A lysine on a surface loop of nitrilotriacetate monooxygenase component B stood out in this binding site, offering both a charged tip for pairing and a long hydrocarbon stem for packing. Around it lay acidic side chains and a hydrophobic patch, with arginines and aromatic rings farther along the site. The binder designed against this target was a three-helix miniprotein of 63 residues. All structures and binding outcomes described here were computed, not measured.

Target sequence: MDTIDTLALQAINAENPREIRNLLGQFATGVTVITTRGKDGRKIGMTANSFSSLSLDPPLILWSLSKTAPSLPDFVEAKYFAIHMLAQEHHQLSGHFARGAEDKFAGIAHQQCNAGVPILSDALATLVCRNVNQYEGGDHLIFIGQIEQYQQRQGEPLVFHAGKYRIAAEHPELAH

Starting binder sequence: GYYSLDELQGELDKQLDAMSPEERKRYRAFLKKSDALFDRLFRGEDPDEVIEEIRELNRKFRQ

Modelled complex:
Amino acid sequence: MDTIDTLALQAINAENPREIRNLLGQFATGVTVITTRGKDGRKIGMTANSFSSLSLDPPLILWSLSKTAPSLPDFVEAKYFAIHMLAQEHHQLSGHFARGAEDKFAGIAHQQCNAGVPILSDALATLVCRNVNQYEGGDHLIFIGQIEQYQQRQGEPLVFHAGKYRIAAEHPELAH
Amino acid sequence: GYYSLDELQGELDKQLDAMSPEERKRYRAFLKKSDALFDRLFRGEDPDEVIEEIRELNRKFRQ
């Protein structure tokens, strides 16, 4: 039997990074702000949607960062970082930490954990992680963190999908 | 909405999306050098020195 030619598969075009990014954007994610301290004591933070759970025992997460990011070597050297899962009302905070700025923490309410990592106020959840390993992944570096402390509150997540901020809703067949 | 994928990527990453063939060649050369430095780092070779080379490589690329 001949192979059926009804599939719409097409070869990936590595020369079109915007097409690849748009394709990957079909997968909805939460949004995080990830913070640390540089060796010089500078506060560092940036928005990322590459966060994923990894392991329950030990309790591990992963995220990735572009090798071109100015903060990349700071995250490589950092002993700890914090993951802030953003709530649906945090779309402007997300945009703020996604943009380049000399001091992203000016005007942003924050404290610090015992390890000195900036902890943002009012995140849906915050994970304080030990930076335990890194792996290469093409034009990104993968960071593995072991969760050591956390806090969380009730609320609804900020969602990112198809290049847009979204909110979560219960599936209508499961809602009453 | 008024937010976009570009807003999540930072300023330099937006510029990388619009690369000419010459800029793309420069980017791939950067990645090759970056990969070599991370290979050294992950083997434990002079970590403070290698991290400084990574900072310098990144800084030069972004100029």
């Amino acid at each position: 039997m001949d192979t059926i030619d009804t599939l719409a598969l097409q070869a990936i075009n590595a020369e079109n990074p915007r097409e690849i990014r748009n394709l990957l954007g079909q997968f909805a994610t939460g949004v995080t702000v990830i913070t640390t301290r540089g060796k010089d004591g500078r506060k560092i933070g940036m928005t990322a949607n590459s966060f994923s759970s990894l392991s329950l025992d030990p309790p591990l997460i992963l995220w990735s960062l572009s090798k071109t990011a100015p903060s990349l070597p700071d995250f490589v050297e950092a002993k700890y970082f914090a993951i802030h899962m953003l709530a649906q009302e945090h779309h402007q905070l997300s945009g703020h930490f996604a943009r380049g700025a000399e001091d992203k923490f000016a005007g942003i309410a924050h404290q610090q954990c015992n390890a000195g990592v900036p902890i943002l106020s009012d995140a849906l959840a915050t994970l304080v992680c030990r930076n335990v390993n890194q792996y290469e992944g093409g034009d990104h570096l993968i960071f593995i963190g072991q969760i050591e402390q956390y806090q969380q509150r009730q609320g609804e997540p900020l969602v990112f999908h198809a290049g847009k901020y979204r909110i979560a809703a219960e599936h209508p067949e499961l809602a009453h | 909405g008024y937010y976009s994928l570009d807003e999540l990527q930072g300023e330099l990453d937006k510029q990388l999306d619009a690369m000419s063939p010459e800029e793309r060649k420069r980017y791939r050369a950067f990645l090759k050098k970056s990969d070599a430095l991370f290979d050294r780092l992950f083997r434990g070779e002079d970590p403070d020195e290698v991290i400084e080379e990574i900072r310098e490589l990144n800084r030069k690329f972004r100029q």

The lysine was the target's Lys67. The binder's second helix ran past it and reached the target's Glu136 and Leu141, while the third helix followed the target from Lys67 to Glu77. The binder's N-terminal loop and first helix lay near the target's Arg21 and Phe160. Each mutant was built on and compared with the template, meaning the best binder up to that point, and substitutions always refer to the binder.

The first mutant combined Glu7Gly, Asp39Arg, Arg55Gln and Phe61Leu, and under these substitutions the predicted affinity moved downward. No reliable bound arrangement emerged, so only the old contacts could guide interpretation. The binder's Glu7 had formed a salt bridge with the target's Arg99, and its Phe61 had rested on the target's Thr68. Its Arg55 had lain against the target's Pro73 while pairing with Asp74 and Glu77. Losing any of these could have hurt, and no single substitution could be blamed.

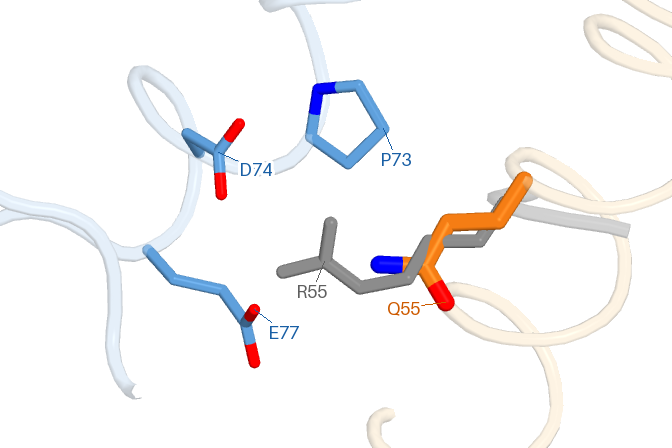
Arg55Gln is shown beside the target's Pro73, Asp74 and Glu77, with the old side chain gray, the new one orange and target residues blue. Dashes in these pictures mark polar contacts in a single prediction; the text follows the consensus of the predictions, so the two can differ.

I'd call Gln9Met neutral for predicted binding. In the binder's N-terminal loop, Gln9 had leaned on the target's Arg21 and hydrogen-bonded to it, whereas methionine only grazed the target's Ala98. That hydrogen bond apparently contributed little, as often happens where water can compete for the same groups. The template stayed as it was.

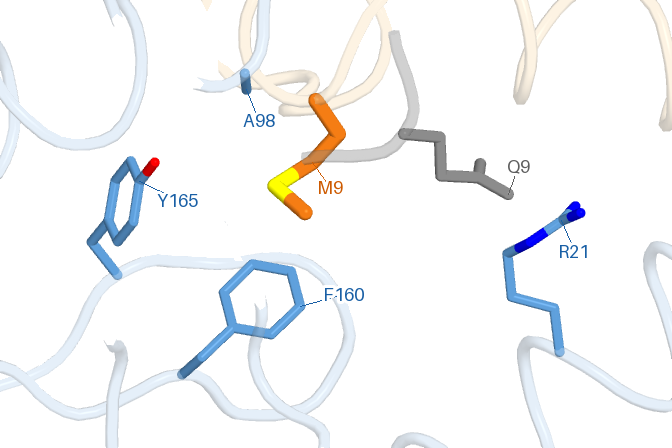
Gln9Met is shown with the target's Arg21, Ala98, Phe160 and Tyr165.

On the next prediction, Gln9Lys with Arg55Ile made binding weaker. The binder could not be placed with confidence. Lysine may have been repelled by the target's Arg21, and isoleucine could not replace the third helix's salt bridges to the target's Asp74 and Glu77. Suspicion again fell on the loss of the binder's Arg55, though it had not been changed alone.

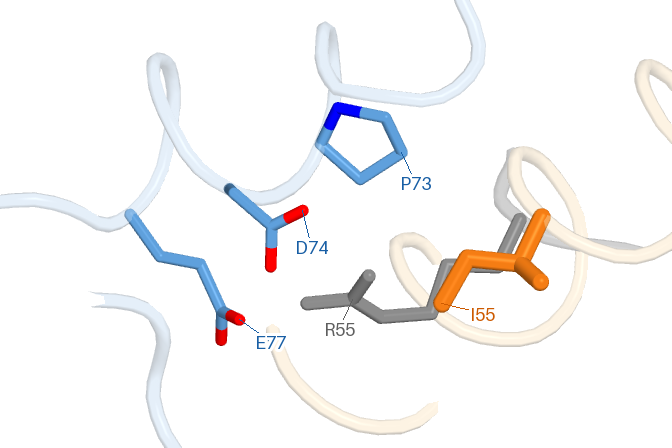
Arg55Ile is shown with the target's Pro73, Asp74 and Glu77.

Our model suggested that Leu5Phe, Leu16Trp, Arg55Phe and Arg62Asp together hindered recognition of the target. It gave no trustworthy complex. In the template, Leu5 had nestled against the target's Arg21 and Phe160, and Leu16 had skimmed the target's Pro17 and Thr68, so larger rings may have been hard to accommodate. The binder's Arg62 had hydrogen-bonded to the backbone of the target's Thr68 and lain on Pro70, a reach that aspartate would struggle to match. With the binder's Arg55 also gone, the cause remained open.

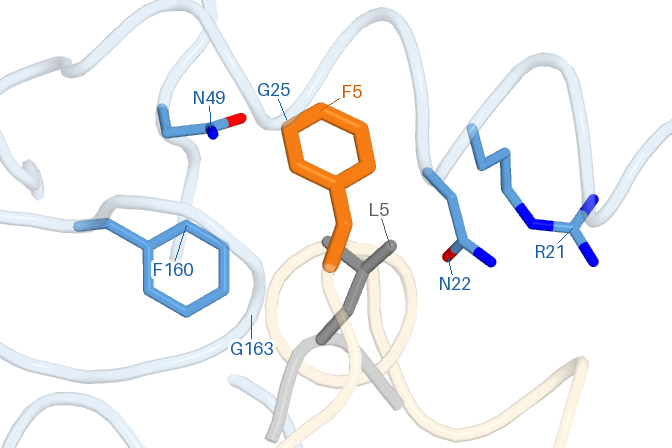
Leu5Phe is shown among target residues including Arg21, Asn49 and Phe160.

Under Arg28Phe, the computed affinity fell. Arg28, on the binder's second helix, had made a salt bridge with the target's Glu15, and the mutant had no well-defined position on the target. Here one substitution was responsible. A phenyl ring cannot balance a carboxylate's charge, so the likely lesson was that this ion pair helped hold the helix in place.

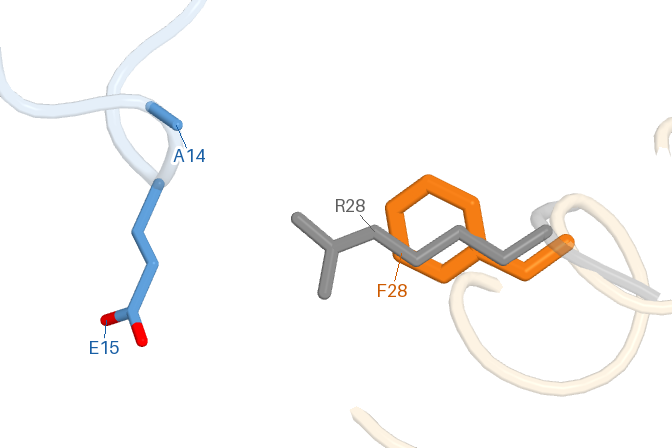
Arg28Phe is shown with the target's Ala14 and Glu15.

I'd describe Tyr3Thr as neutral for modelled binding. Tyr3, in the binder's N-terminal loop, had packed against the target's His91 and Tyr165, while the smaller threonine merely brushed the target's Gly163. The aromatic packing looked useful but seemed to be dispensable.

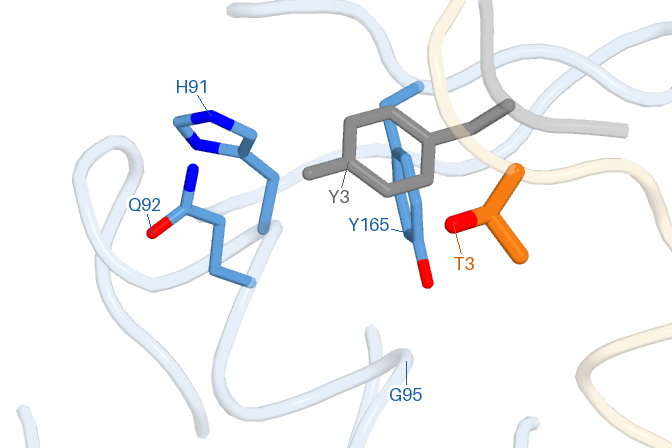
Tyr3Thr is shown with the target's His91, Gln92, Gly95 and Tyr165.

As predicted in the next complex, Tyr3Met left binding no different. Methionine, though longer and more hydrophobic than threonine, likewise gave up the target's His91 and Tyr165 for a faint contact with Gly163. Two unlike replacements with the same result suggested a tolerant position. The starting binder remained the template.

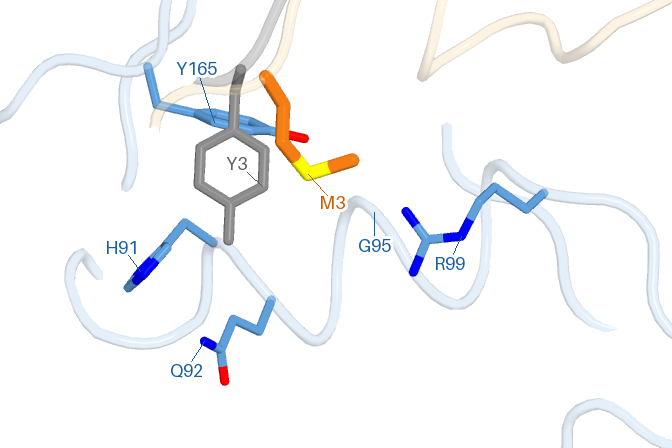
Tyr3Met is shown with target residues including His91, Arg99 and Tyr165.

Our model suggested that Asp35Ser enhanced recognition of the target. Asp35, on the binder's second helix, had formed a salt bridge with the target's Lys67, but it had also sat close to the target's negatively charged Glu136. Serine removed that charge and hydrogen-bonded to Glu136 instead. Turning a repulsion into a hydrogen bond was plausibly worth more than the salt bridge, which shows why a charge should be judged against all its neighbours. Elsewhere, the binder's Leu8 gained packing on the target's Ala98, while its Phe38 and Phe42 lost packing on the target's Lys67 and Glu136, respectively. This mutant became the template.

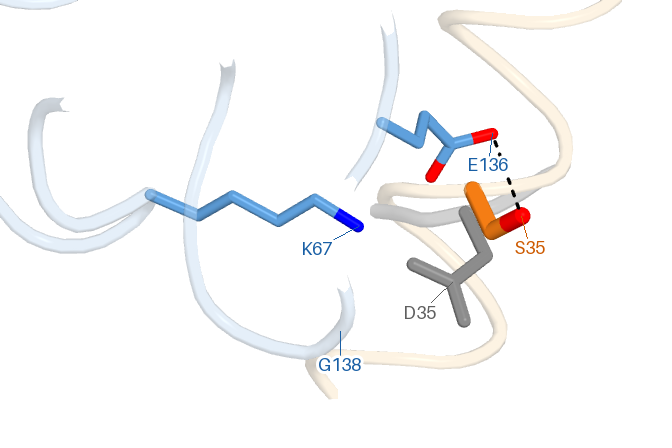
Asp35Ser is shown with the target's Lys67, Glu136 and Gly138.

Under Arg24His, the predicted affinity hardly moved. The binder's Arg24 had paired with the target's Glu15 and hydrogen-bonded to the backbone of Ala14, whereas histidine scarcely reached Glu15. Perhaps the binder's Arg28, one helical turn away, was partner enough for that glutamate. The template kept its arginine.

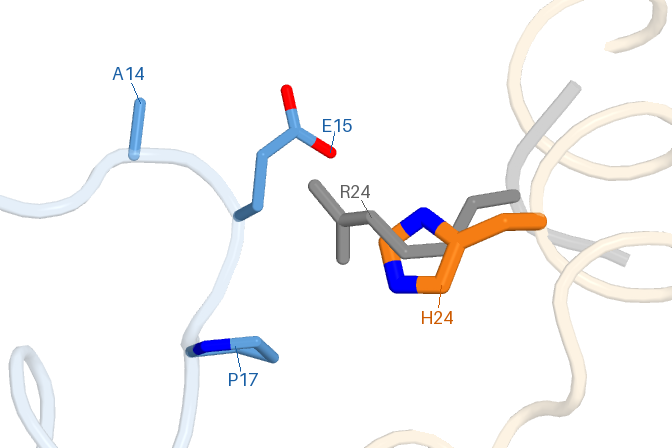
Arg24His is shown with the target's Ala14, Glu15 and Pro17.

I'd call Leu41Phe neutral for computed binding. On the binder's second helix, leucine had only just reached the target's Val76. Phenylalanine packed against it, and the binder's Ile51 now did too. Added hydrophobic contact thus brought no clear benefit, and the substitution was not kept.

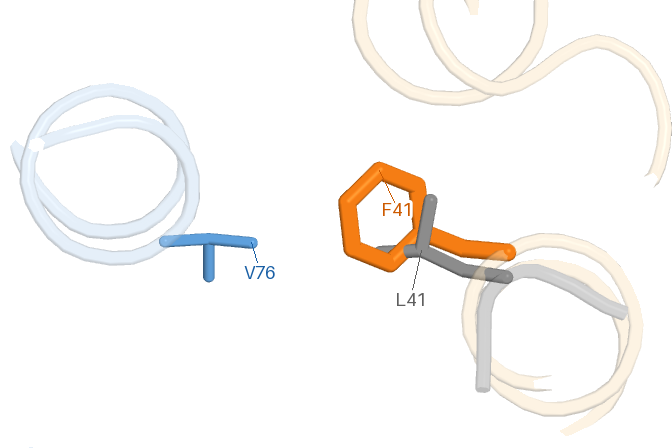
Leu41Phe is shown with the target's Val76.

According to the prediction, Ser34Asp made binding weaker. The binder's Ser34 had lightly touched the target's Lys67, so an aspartate might have been expected to form a salt bridge, yet no convincing complex appeared. The contacts did not explain this. Possibly the space beside the second helix was too tight, or too shielded from water, for a carboxylate.

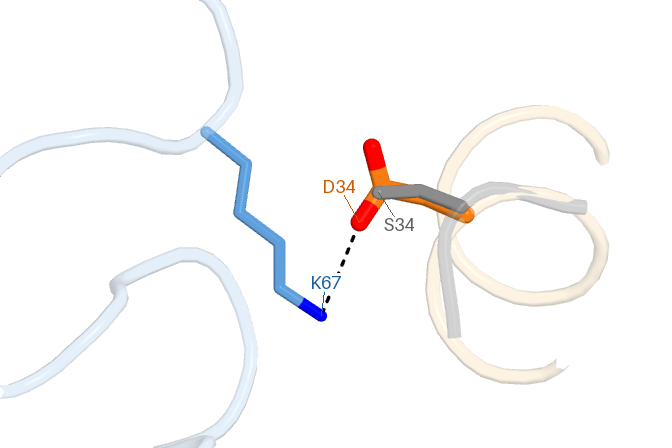
Ser34Asp is shown with the target's Lys67.

Our model indicated that Leu8Glu improved recognition of the target. Leu8, in the binder's N-terminal loop, had rested on the target's Ala98 and Phe160, while glutamate found no consistent partner, so direct contacts did not account for the gain. A charged side chain may have let the loop settle differently, but that was conjecture. Glu8 joined Ser35 in the template.

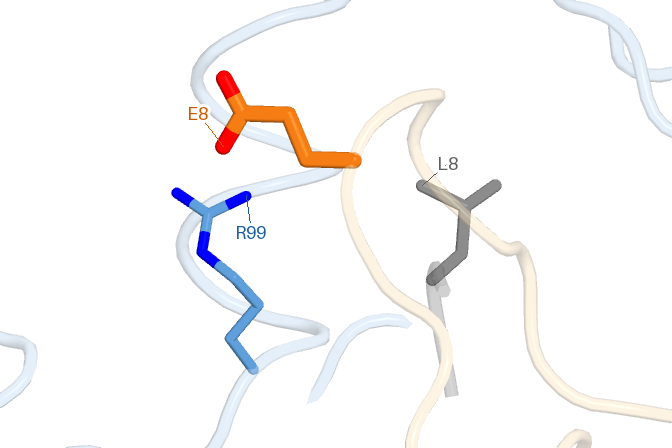
Leu8Glu is shown near the target's Arg99, with the old binder laid onto the new pose.

Under Asp13Gln, the modelled affinity held steady. In this template Asp13, on the first helix, lay against the target's Arg21 and formed a salt bridge with it. Glutamine kept the packing and offered a hydrogen bond, apparently a fair exchange. The binder's Leu5 also gained contact with the target's Asn49, and its Glu8 with the target's Pro70. The template was unchanged.

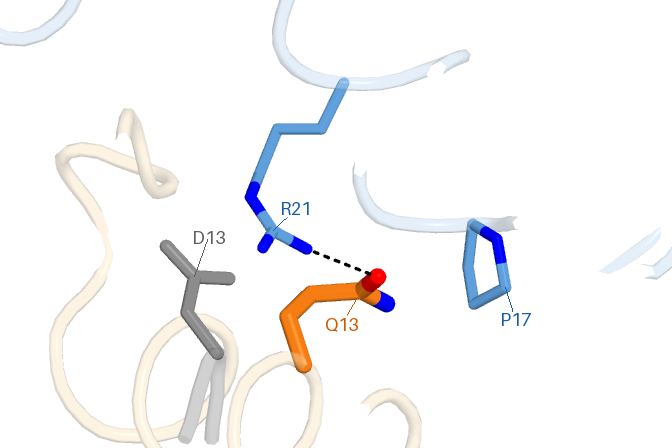
Asp13Gln is shown with the target's Pro17 and Arg21.

I'd rate Ala18Asn neutral for predicted binding. Alanine, in the loop after the binder's first helix, had made no lasting contact, and asparagine only grazed the target's Arg18. So slight a touch probably added little, and the mutant was set aside.

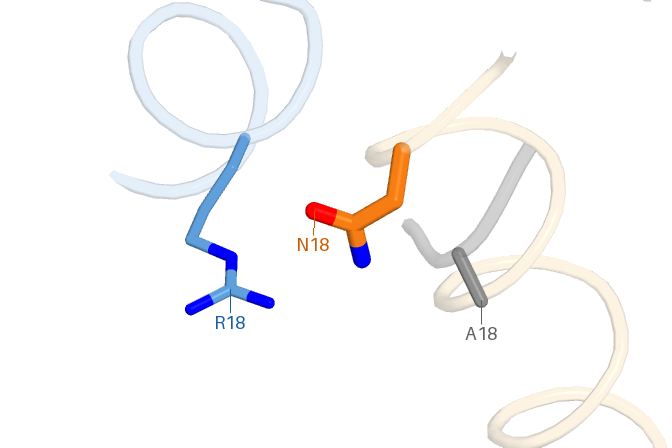
Ala18Asn is shown with the target's Arg18.

On the following prediction, Phe38Leu with Leu41Tyr made binding stronger. The binder's Phe38 had spread over the target's Leu72, Val76, Glu136 and Leu141, whereas the smaller leucine sat against Lys67 and Leu141. The binder's new Tyr41 covered the target's Val76, and its Ile51 and Ile54 gained packing on the target's Pro73. Moving the aromatic bulk one turn along the second helix may have let the third helix seat more closely. A ring at position 41 had not sufficed in Leu41Phe, but the gain here could have come from the leucine, the tyrosine or their combination. Both were carried forward.

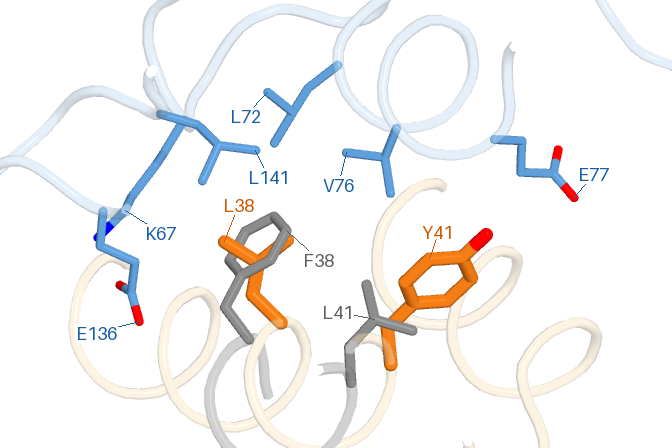
Phe38Leu and Leu41Tyr are shown with target residues including Lys67, Leu72, Val76 and Leu141.

Our model suggested that Gln9Asp, Leu12Met, Asp13Gln and Ala18Asn together enhanced recognition of the target. Binder position 9 traded faint contacts with the target's Ser66 and Thr68 for equally faint ones with Ala98 and Gly100. The binder's Met12 only brushed the target's Thr68, where leucine had packed. Its Gln13 stayed against the target's Arg21 without the salt bridge, and its Asn18 now hydrogen-bonded to the target's Arg18. Meanwhile, the binder's Arg55 lost its salt bridge to the target's Glu77, and its Asn58 lost packing on the target's Thr68. These mixed changes did not readily explain the gain. Since Asp13Gln and Ala18Asn had each been neutral on an earlier template, it may have come from the other two substitutions or from the combination. All four were kept.

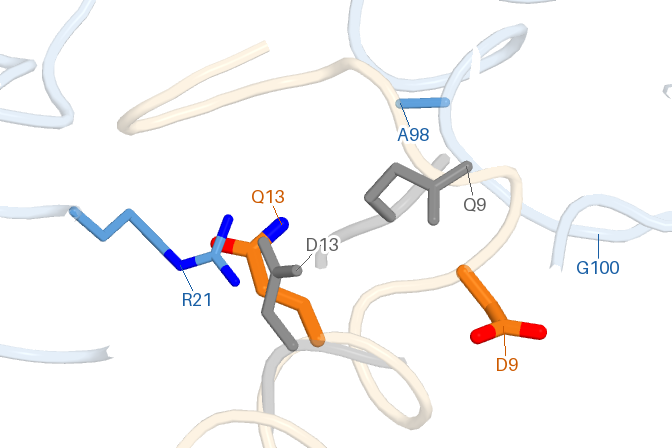
Gln9Asp and Asp13Gln are shown with the target's Arg21, Ala98 and Gly100, with the old binder laid onto the new pose.

That mutant was the best design overall, with a confidently modelled interface and predicted binding far better than the starting binder's. It carried Leu8Glu, Gln9Asp, Leu12Met, Asp13Gln, Ala18Asn, Asp35Ser, Phe38Leu and Leu41Tyr.

Final binder sequence: GYYSLDEEDGEMQKQLDNMSPEERKRYRAFLKKSSALLDRYFRGEDPDEVIEEIRELNRKFRQ

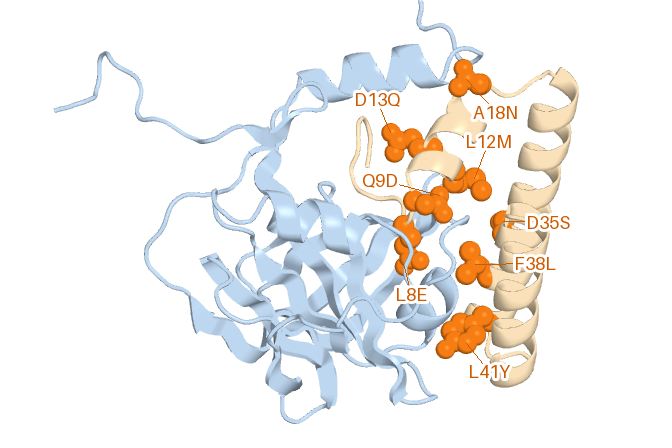
The whole final complex is shown with the target pale blue, the binder pale orange and the side chains that differ from the start as orange spheres.

Taken together, the predictions favored a binder whose second and third helices combined hydrophobic packing with well-placed polar groups. The binder's Leu38, Tyr41, Phe42, Ile51 and Ile54 covered the target's Leu141, Val76 and Pro73, and its Phe30 and Leu31 lay against the target's Lys67. A small, neutral hydrogen-bonding residue was preferred at binder position 35, facing the target's Glu136, and arginine at position 28, facing the target's Glu15. The best design also retained Arg55 opposite the target's Asp74, and Asn58 and Arg62 bonded to the target's backbone from Lys67 to Ala69, although none of these was tested alone.

Toward the binder's N-terminus, the predictions favored glutamate over leucine at position 8, where it finally hydrogen-bonded to the target's Ser71. The binder's Leu5 sat on the target's Val31, Thr47 and Phe160, and its polar Gln13, Asp17 and Asn18 met the target's Arg18 and Arg21. Binder positions 3, 9 and 24 tolerated the single substitutions tried. The predictions argued against aspartate at binder positions 34 and 35, despite the nearby lysine, against phenylalanine in place of Arg28 and, less certainly, against giving up the positive charge at position 55.